The target is a cyclophilin-like domain-containing protein from Staphylococcaceae.

Target sequence: MNTVKIKVEDTIFTANFFDNPTAIEIENLLPLKLTMKELNNNEKYYNFPQNFSKNPQFIKQINKGDIMLYQDNCLVIFYKDFTTNIQYTPIGKINNVENLGIIDNSSDISVSFII

Starting binder: GVPPEDLSPEQLARIEAMMRRAADVMGSERMRDMLDRGASEEELRRFAANFLDFYADNREVLEERARARRAQ

Every structure and outcome here comes from computed models of the complex, not from measurement.

What does the binder swap F54→D do? It is computed to be strongly unfavorable. From helix 3, the phenylalanine nestles against target L32, L34, Y46, F48 and P49, whereas the aspartate variant cannot be placed reliably. A short, charged side chain probably suits this hydrophobic patch poorly.

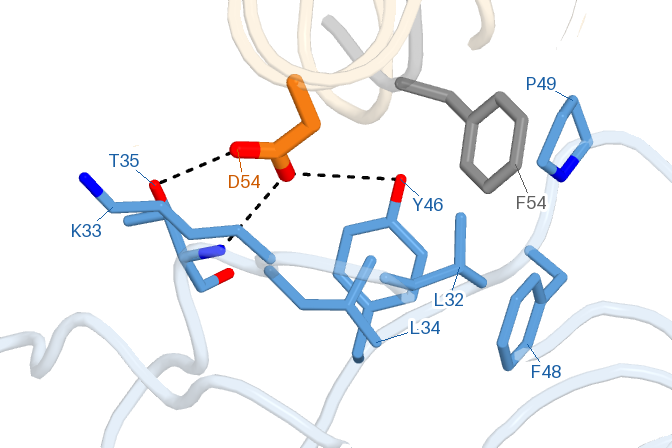
F54→D, with the old side chain in gray, the new one in orange and target residues, including L32, Y46 and F48, in blue. The close-ups each come from a single predicted structure, whose polar contacts are dashed; the text counts only contacts that most of the models share.

How does R65→M, farther along helix 3, fare? This swap is also computed to be highly unfavorable. Arginine hydrogen-bonds to the backbone of target L29 and P31. Methionine's side chain cannot donate such bonds, which may be why no dependable binding arrangement emerges.

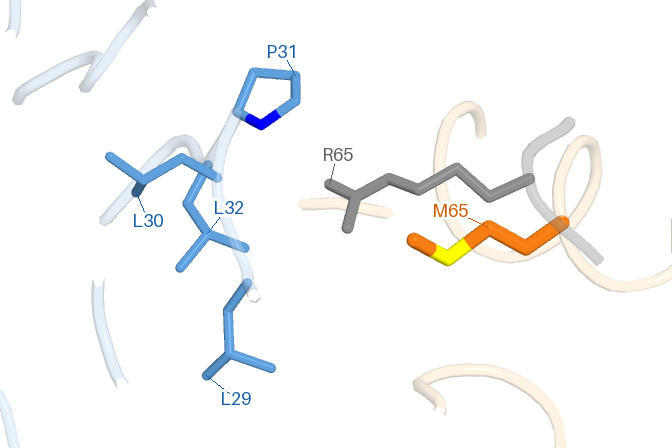
R65→M beside target L29, L30, P31 and L32.

What about R30→Y in the binder's helix 2? It is computed to be unfavorable. Arginine forms a salt bridge with target E25 and rests against F52 and S53, while tyrosine lies against target Q50 and N51. These new contacts apparently do not repay the lost charge pair.

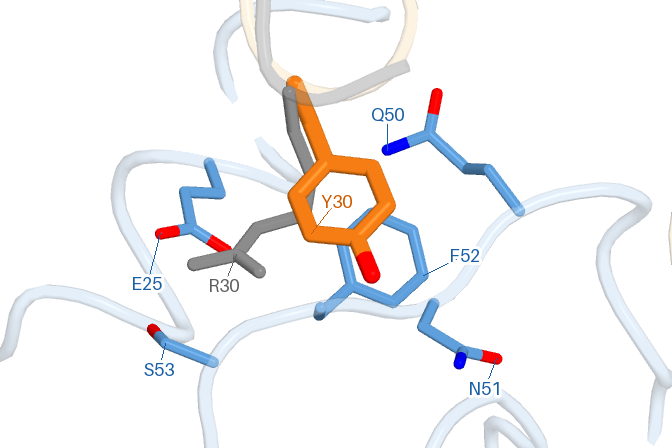
R30→Y with target E25, Q50, N51, F52 and S53.

What follows from R65→I? The computed effect is very unfavorable. The hydrogen bonds to the backbone of target L29 and P31 give way to an uncertain placement of the binder, suggesting that a branched hydrocarbon cannot stand in for arginine's polar tip.

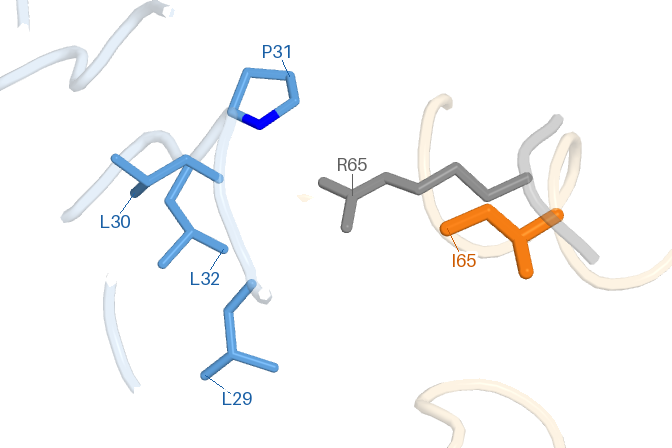
R65→I near target residues L29 through L32.

How does the binder's loop before helix 2 respond to S28→H? The swap is computed to be strongly unfavorable. Serine hydrogen-bonds to target Q50, but histidine yields no convincing complex. Its ring may be too large for the site.

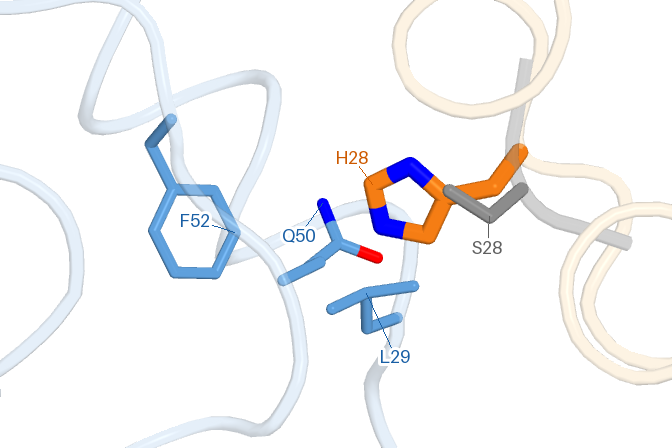
S28→H, overlaid on the earlier pose, with target L29, Q50 and F52.

What happens with D57→Y in helix 3? This round is computed to be very unfavorable. Aspartate hydrogen-bonds to both the backbone and side chain of target T35, whereas tyrosine only leans on that residue. Binder R46 also loses target D72 and N73, and binder N50 loses target N47. New packing of binder F47 against target P49 and Q50 seems too little compensation.

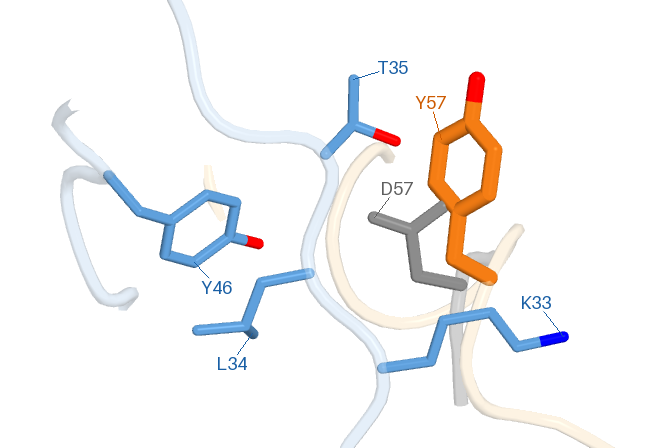
D57→Y with target K33, L34, T35 and Y46.

Where does M31→N, in helix 2, leave the binder? It is computed to be unfavorable. Asparagine keeps methionine's contact with target Q50 and adds hydrogen bonds to the backbone of target P49 and N51, while binder M26 and F47 pick up target Q50 and P49, respectively. These gains do not explain the result, though stripping water from an amide may carry a cost.

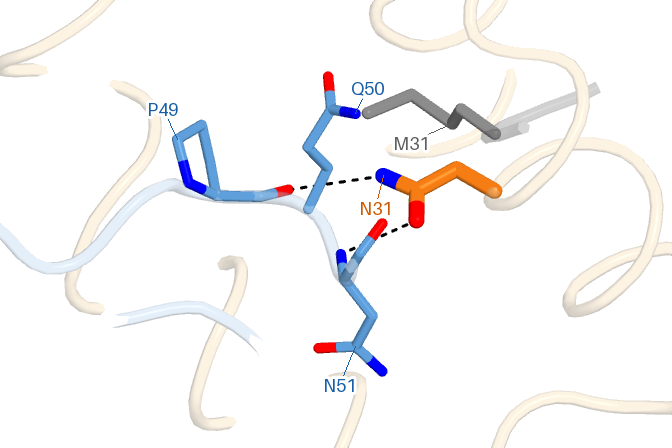
M31→N beside target P49, Q50 and N51.

What comes of L7→A, in a loop near the binder's N-terminus? It is computed to be favorable, and this variant replaces the starting binder as the working design. Neither leucine nor alanine touches the target consistently, so the contacts offer no explanation.

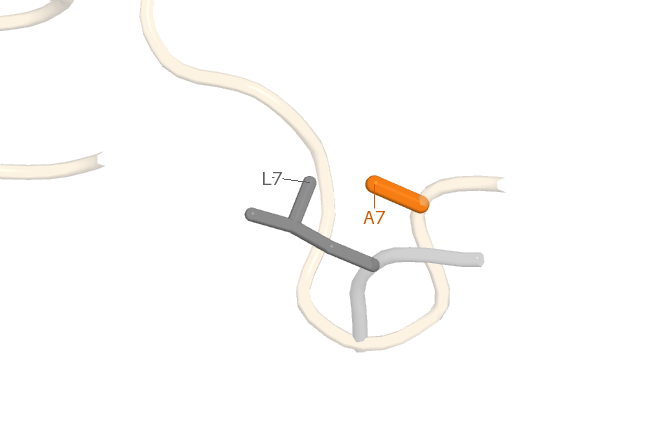
L7→A, with no target residue near enough to show.

How does F54→N compare with the working design? It is computed to be highly unfavorable. The ring's packing against target L32, L34, Y46, F48 and P49 gives way to an unreliable fit. Since neutral asparagine fares badly, as aspartate does, the likely problem is losing the large hydrophobic surface.

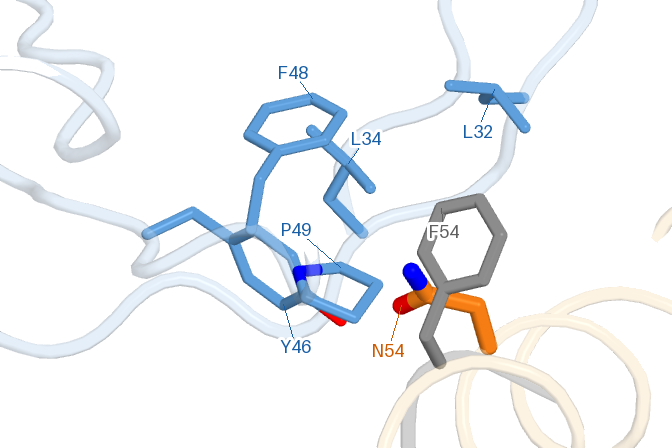
F54→N, superimposed on the earlier pose, with target L32, L34, Y46, F48 and P49.

What is the effect of N50→I in the binder's helix 3? It is computed to be roughly neutral and is not kept. Isoleucine retains asparagine's contacts with target F48 and P49 but not N47. Binder M31 and F47 gain packing around target P49, while binder R46 loses target D72 and N73 and binder F54 loses target F48. The changes may simply cancel.

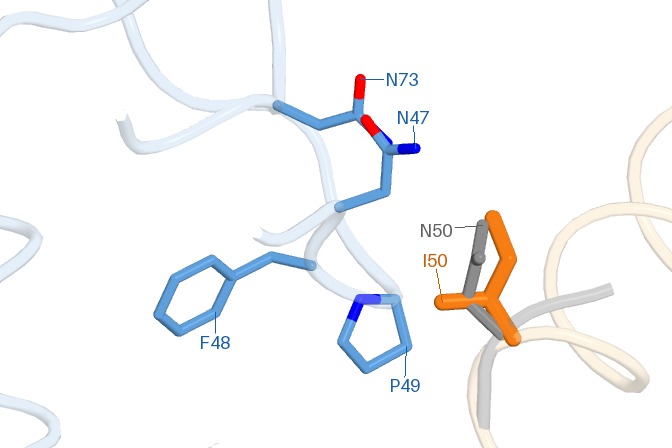
N50→I with target N47, F48, P49 and N73.

How does R65→F turn out? The computed outcome is strongly unfavorable. In the working design, arginine hydrogen-bonds to the backbone of target L29, L30 and P31. Phenylalanine leaves the binder's position in doubt, plausibly because its ring offers no donor to those backbone groups.

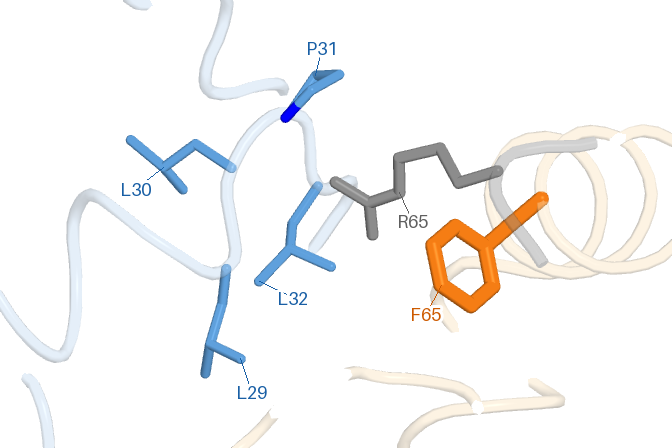
R65→F, laid over the earlier pose, near target L29, L30 and P31.

What does R46→W do in the binder's helix 3? It is computed to be very unfavorable. Arginine pairs with target D72 and lies against N51 and N73, but tryptophan produces no trustworthy arrangement. Its rigid bulk may not fit where a flexible chain does.

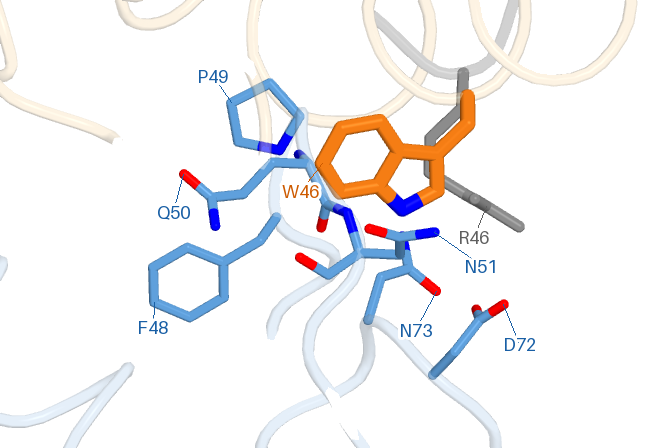
R46→W, overlaid on the earlier pose, with target N51, D72 and N73.

And S28→P in the binder's loop? This swap is computed to be unfavorable. Proline gives up serine's hydrogen bond to target Q50 and finds no lasting partner. Binder M31 also loses Q50, and binder R46 loses target D72 and N73, although binder F47 gains target P49. The missing hydroxyl and a stiffer loop could both contribute.

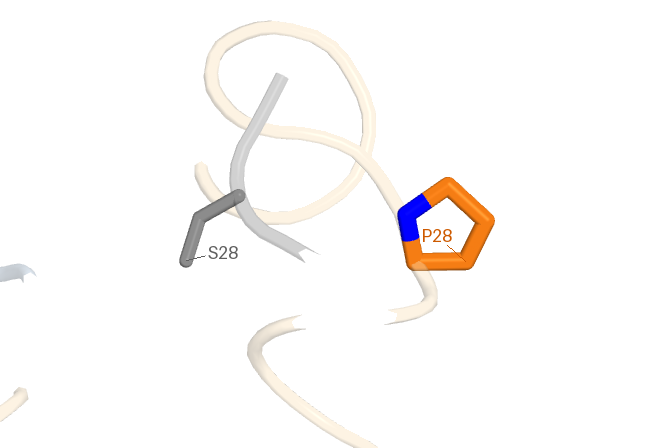
S28→P, with the old binder laid onto the new pose and no target residue close enough to draw.

What results from F51→Y in the binder's helix 3? It is computed to be favorable and joins L7→A in the working design. Both rings rest on target P49, and binder R30 gains a contact with target N51. The added hydroxyl shows no hydrogen bond to the target, so the benefit may come from a subtle shift in fit.

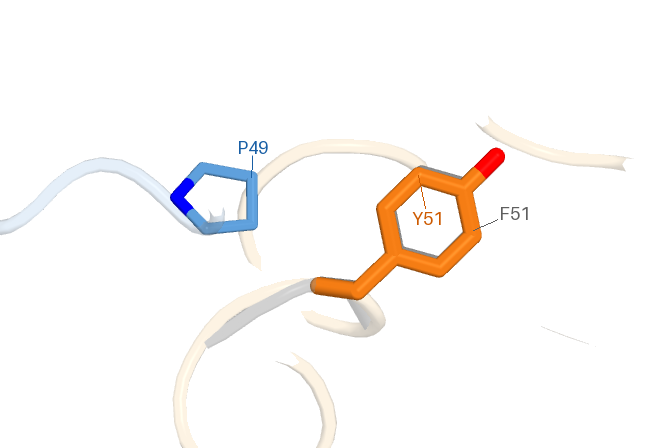
F51→Y beside target P49.

How does the working design take R65→W? The swap is computed to be highly unfavorable. Arginine's bonds to the backbone of target L29, L30 and P31 give way to an ill-defined complex. Tryptophan's lone ring NH probably cannot mimic arginine's spread of donors.

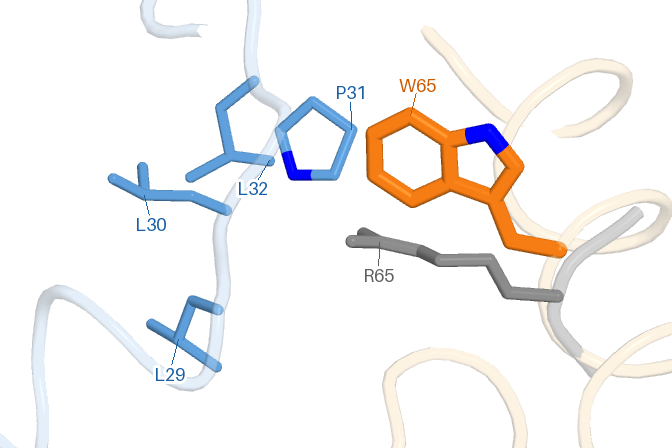
R65→W, superimposed on the earlier pose, with target L29 through L32.

What about F47→M, also in the binder's helix 3? It is computed to be favorable and is carried forward. Either side chain only grazes target P49. Elsewhere, binder N50 gains a hydrogen bond to the backbone of target F48, the backbone of binder F54 bonds to target Y46, and binder D57 meets target K33. Binder R30 loses target N51, and binder R46 loses its salt bridge to target D72. Flexible methionine may let the helix settle more closely.

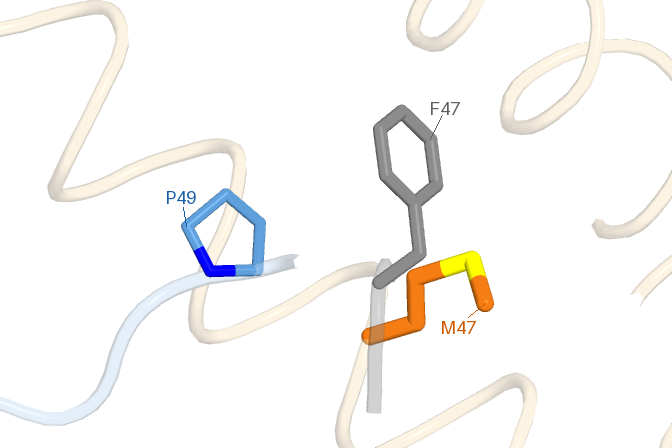
F47→M next to target P49.

What does M31→H bring to helix 2? Its computed effect is strongly unfavorable. Histidine trades methionine's packing against target Q50 for a hydrogen bond to the backbone of target P49. Binder M26 now reaches Q50, but binder S28 loses its bond there, suggesting that the polar ring disturbs the neighboring loop.

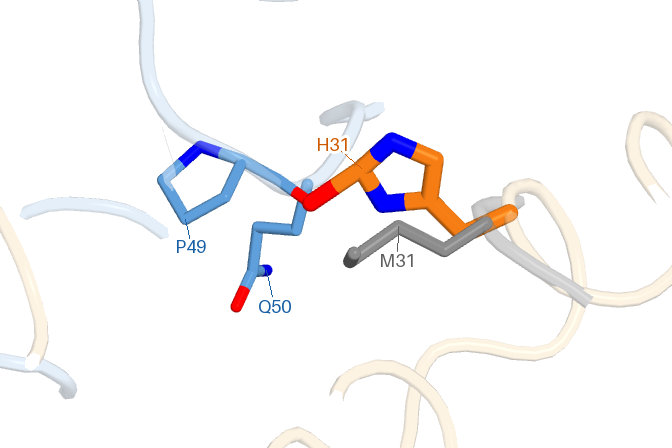
M31→H, with the old binder placed on the new pose, near target P49 and Q50.

How does R30→M fare? It is computed to be unfavorable. Methionine keeps arginine's contact with target F52 and adds target N51, but loses S53 and the salt bridge to E25. As with tyrosine, packing alone seems not to replace the positive charge.

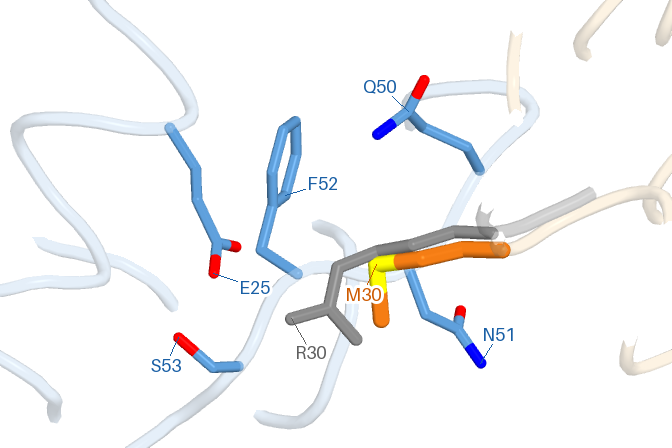
R30→M with target E25, N51, F52 and S53.

What happens with S28→Q? This round is computed to be very unfavorable. Serine bonds to target Q50, whereas the glutamine variant has no reliable placement. Glutamine can also form hydrogen bonds, so its greater length is the more likely difficulty.

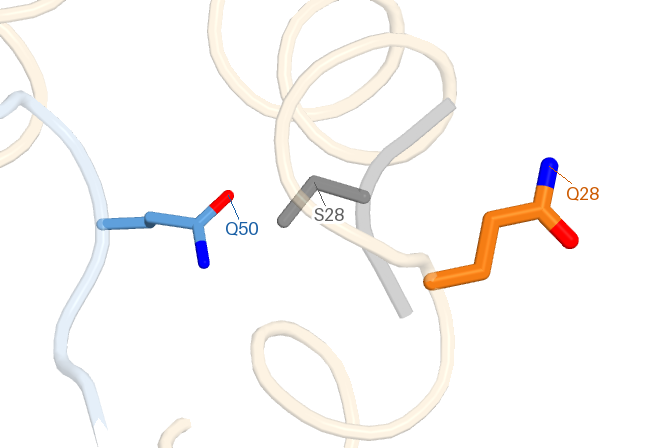
S28→Q, overlaid on the earlier pose, beside target Q50.

The best design combines L7→A/F47→M/F51→Y. It is computed to be far more favorable than the start, with a confidently predicted interface.

Final sequence: GVPPEDASPEQLARIEAMMRRAADVMGSERMRDMLDRGASEEELRRMAANYLDFYADNREVLEERARARRAQ

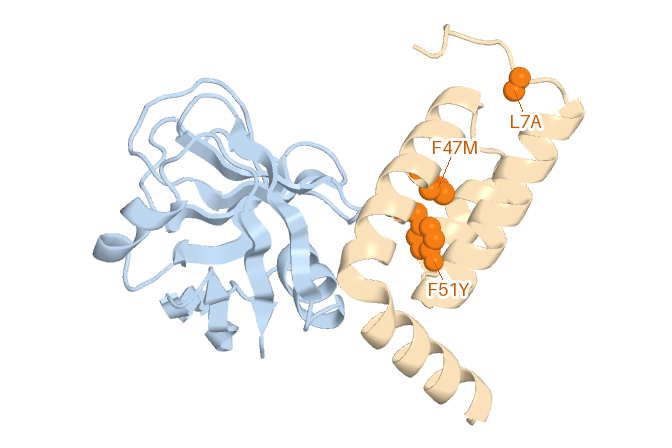
The whole final complex, with the target pale blue, the binder pale orange and the side chains changed from the start as orange spheres.

The predictions favor a binder whose helix 3 places a large hydrophobic ring, F54, on the target patch of L32, L34, Y46, F48 and P49. Around it, polar binder side chains grip the target's backbone: N50 at F48, D57 at T35, N58 at K33, and R65 at L29 and P31. Of these, binder position 50 tolerates isoleucine, and 58 is untested. The binder's loop and helix 2 do best with small S28 and nonpolar M31 against target Q50, and positive R30 opposite target E25. Alanine at binder position 7, methionine at 47 and tyrosine at 51 are also preferred, for less certain reasons.

In the binder, the predictions argue against small polar residues at 54, hydrophobic or aromatic replacements for R30 and R65, tyrosine at 57, tryptophan at 46, larger residues or proline at 28, and polar residues at 31, even when these add hydrogen bonds.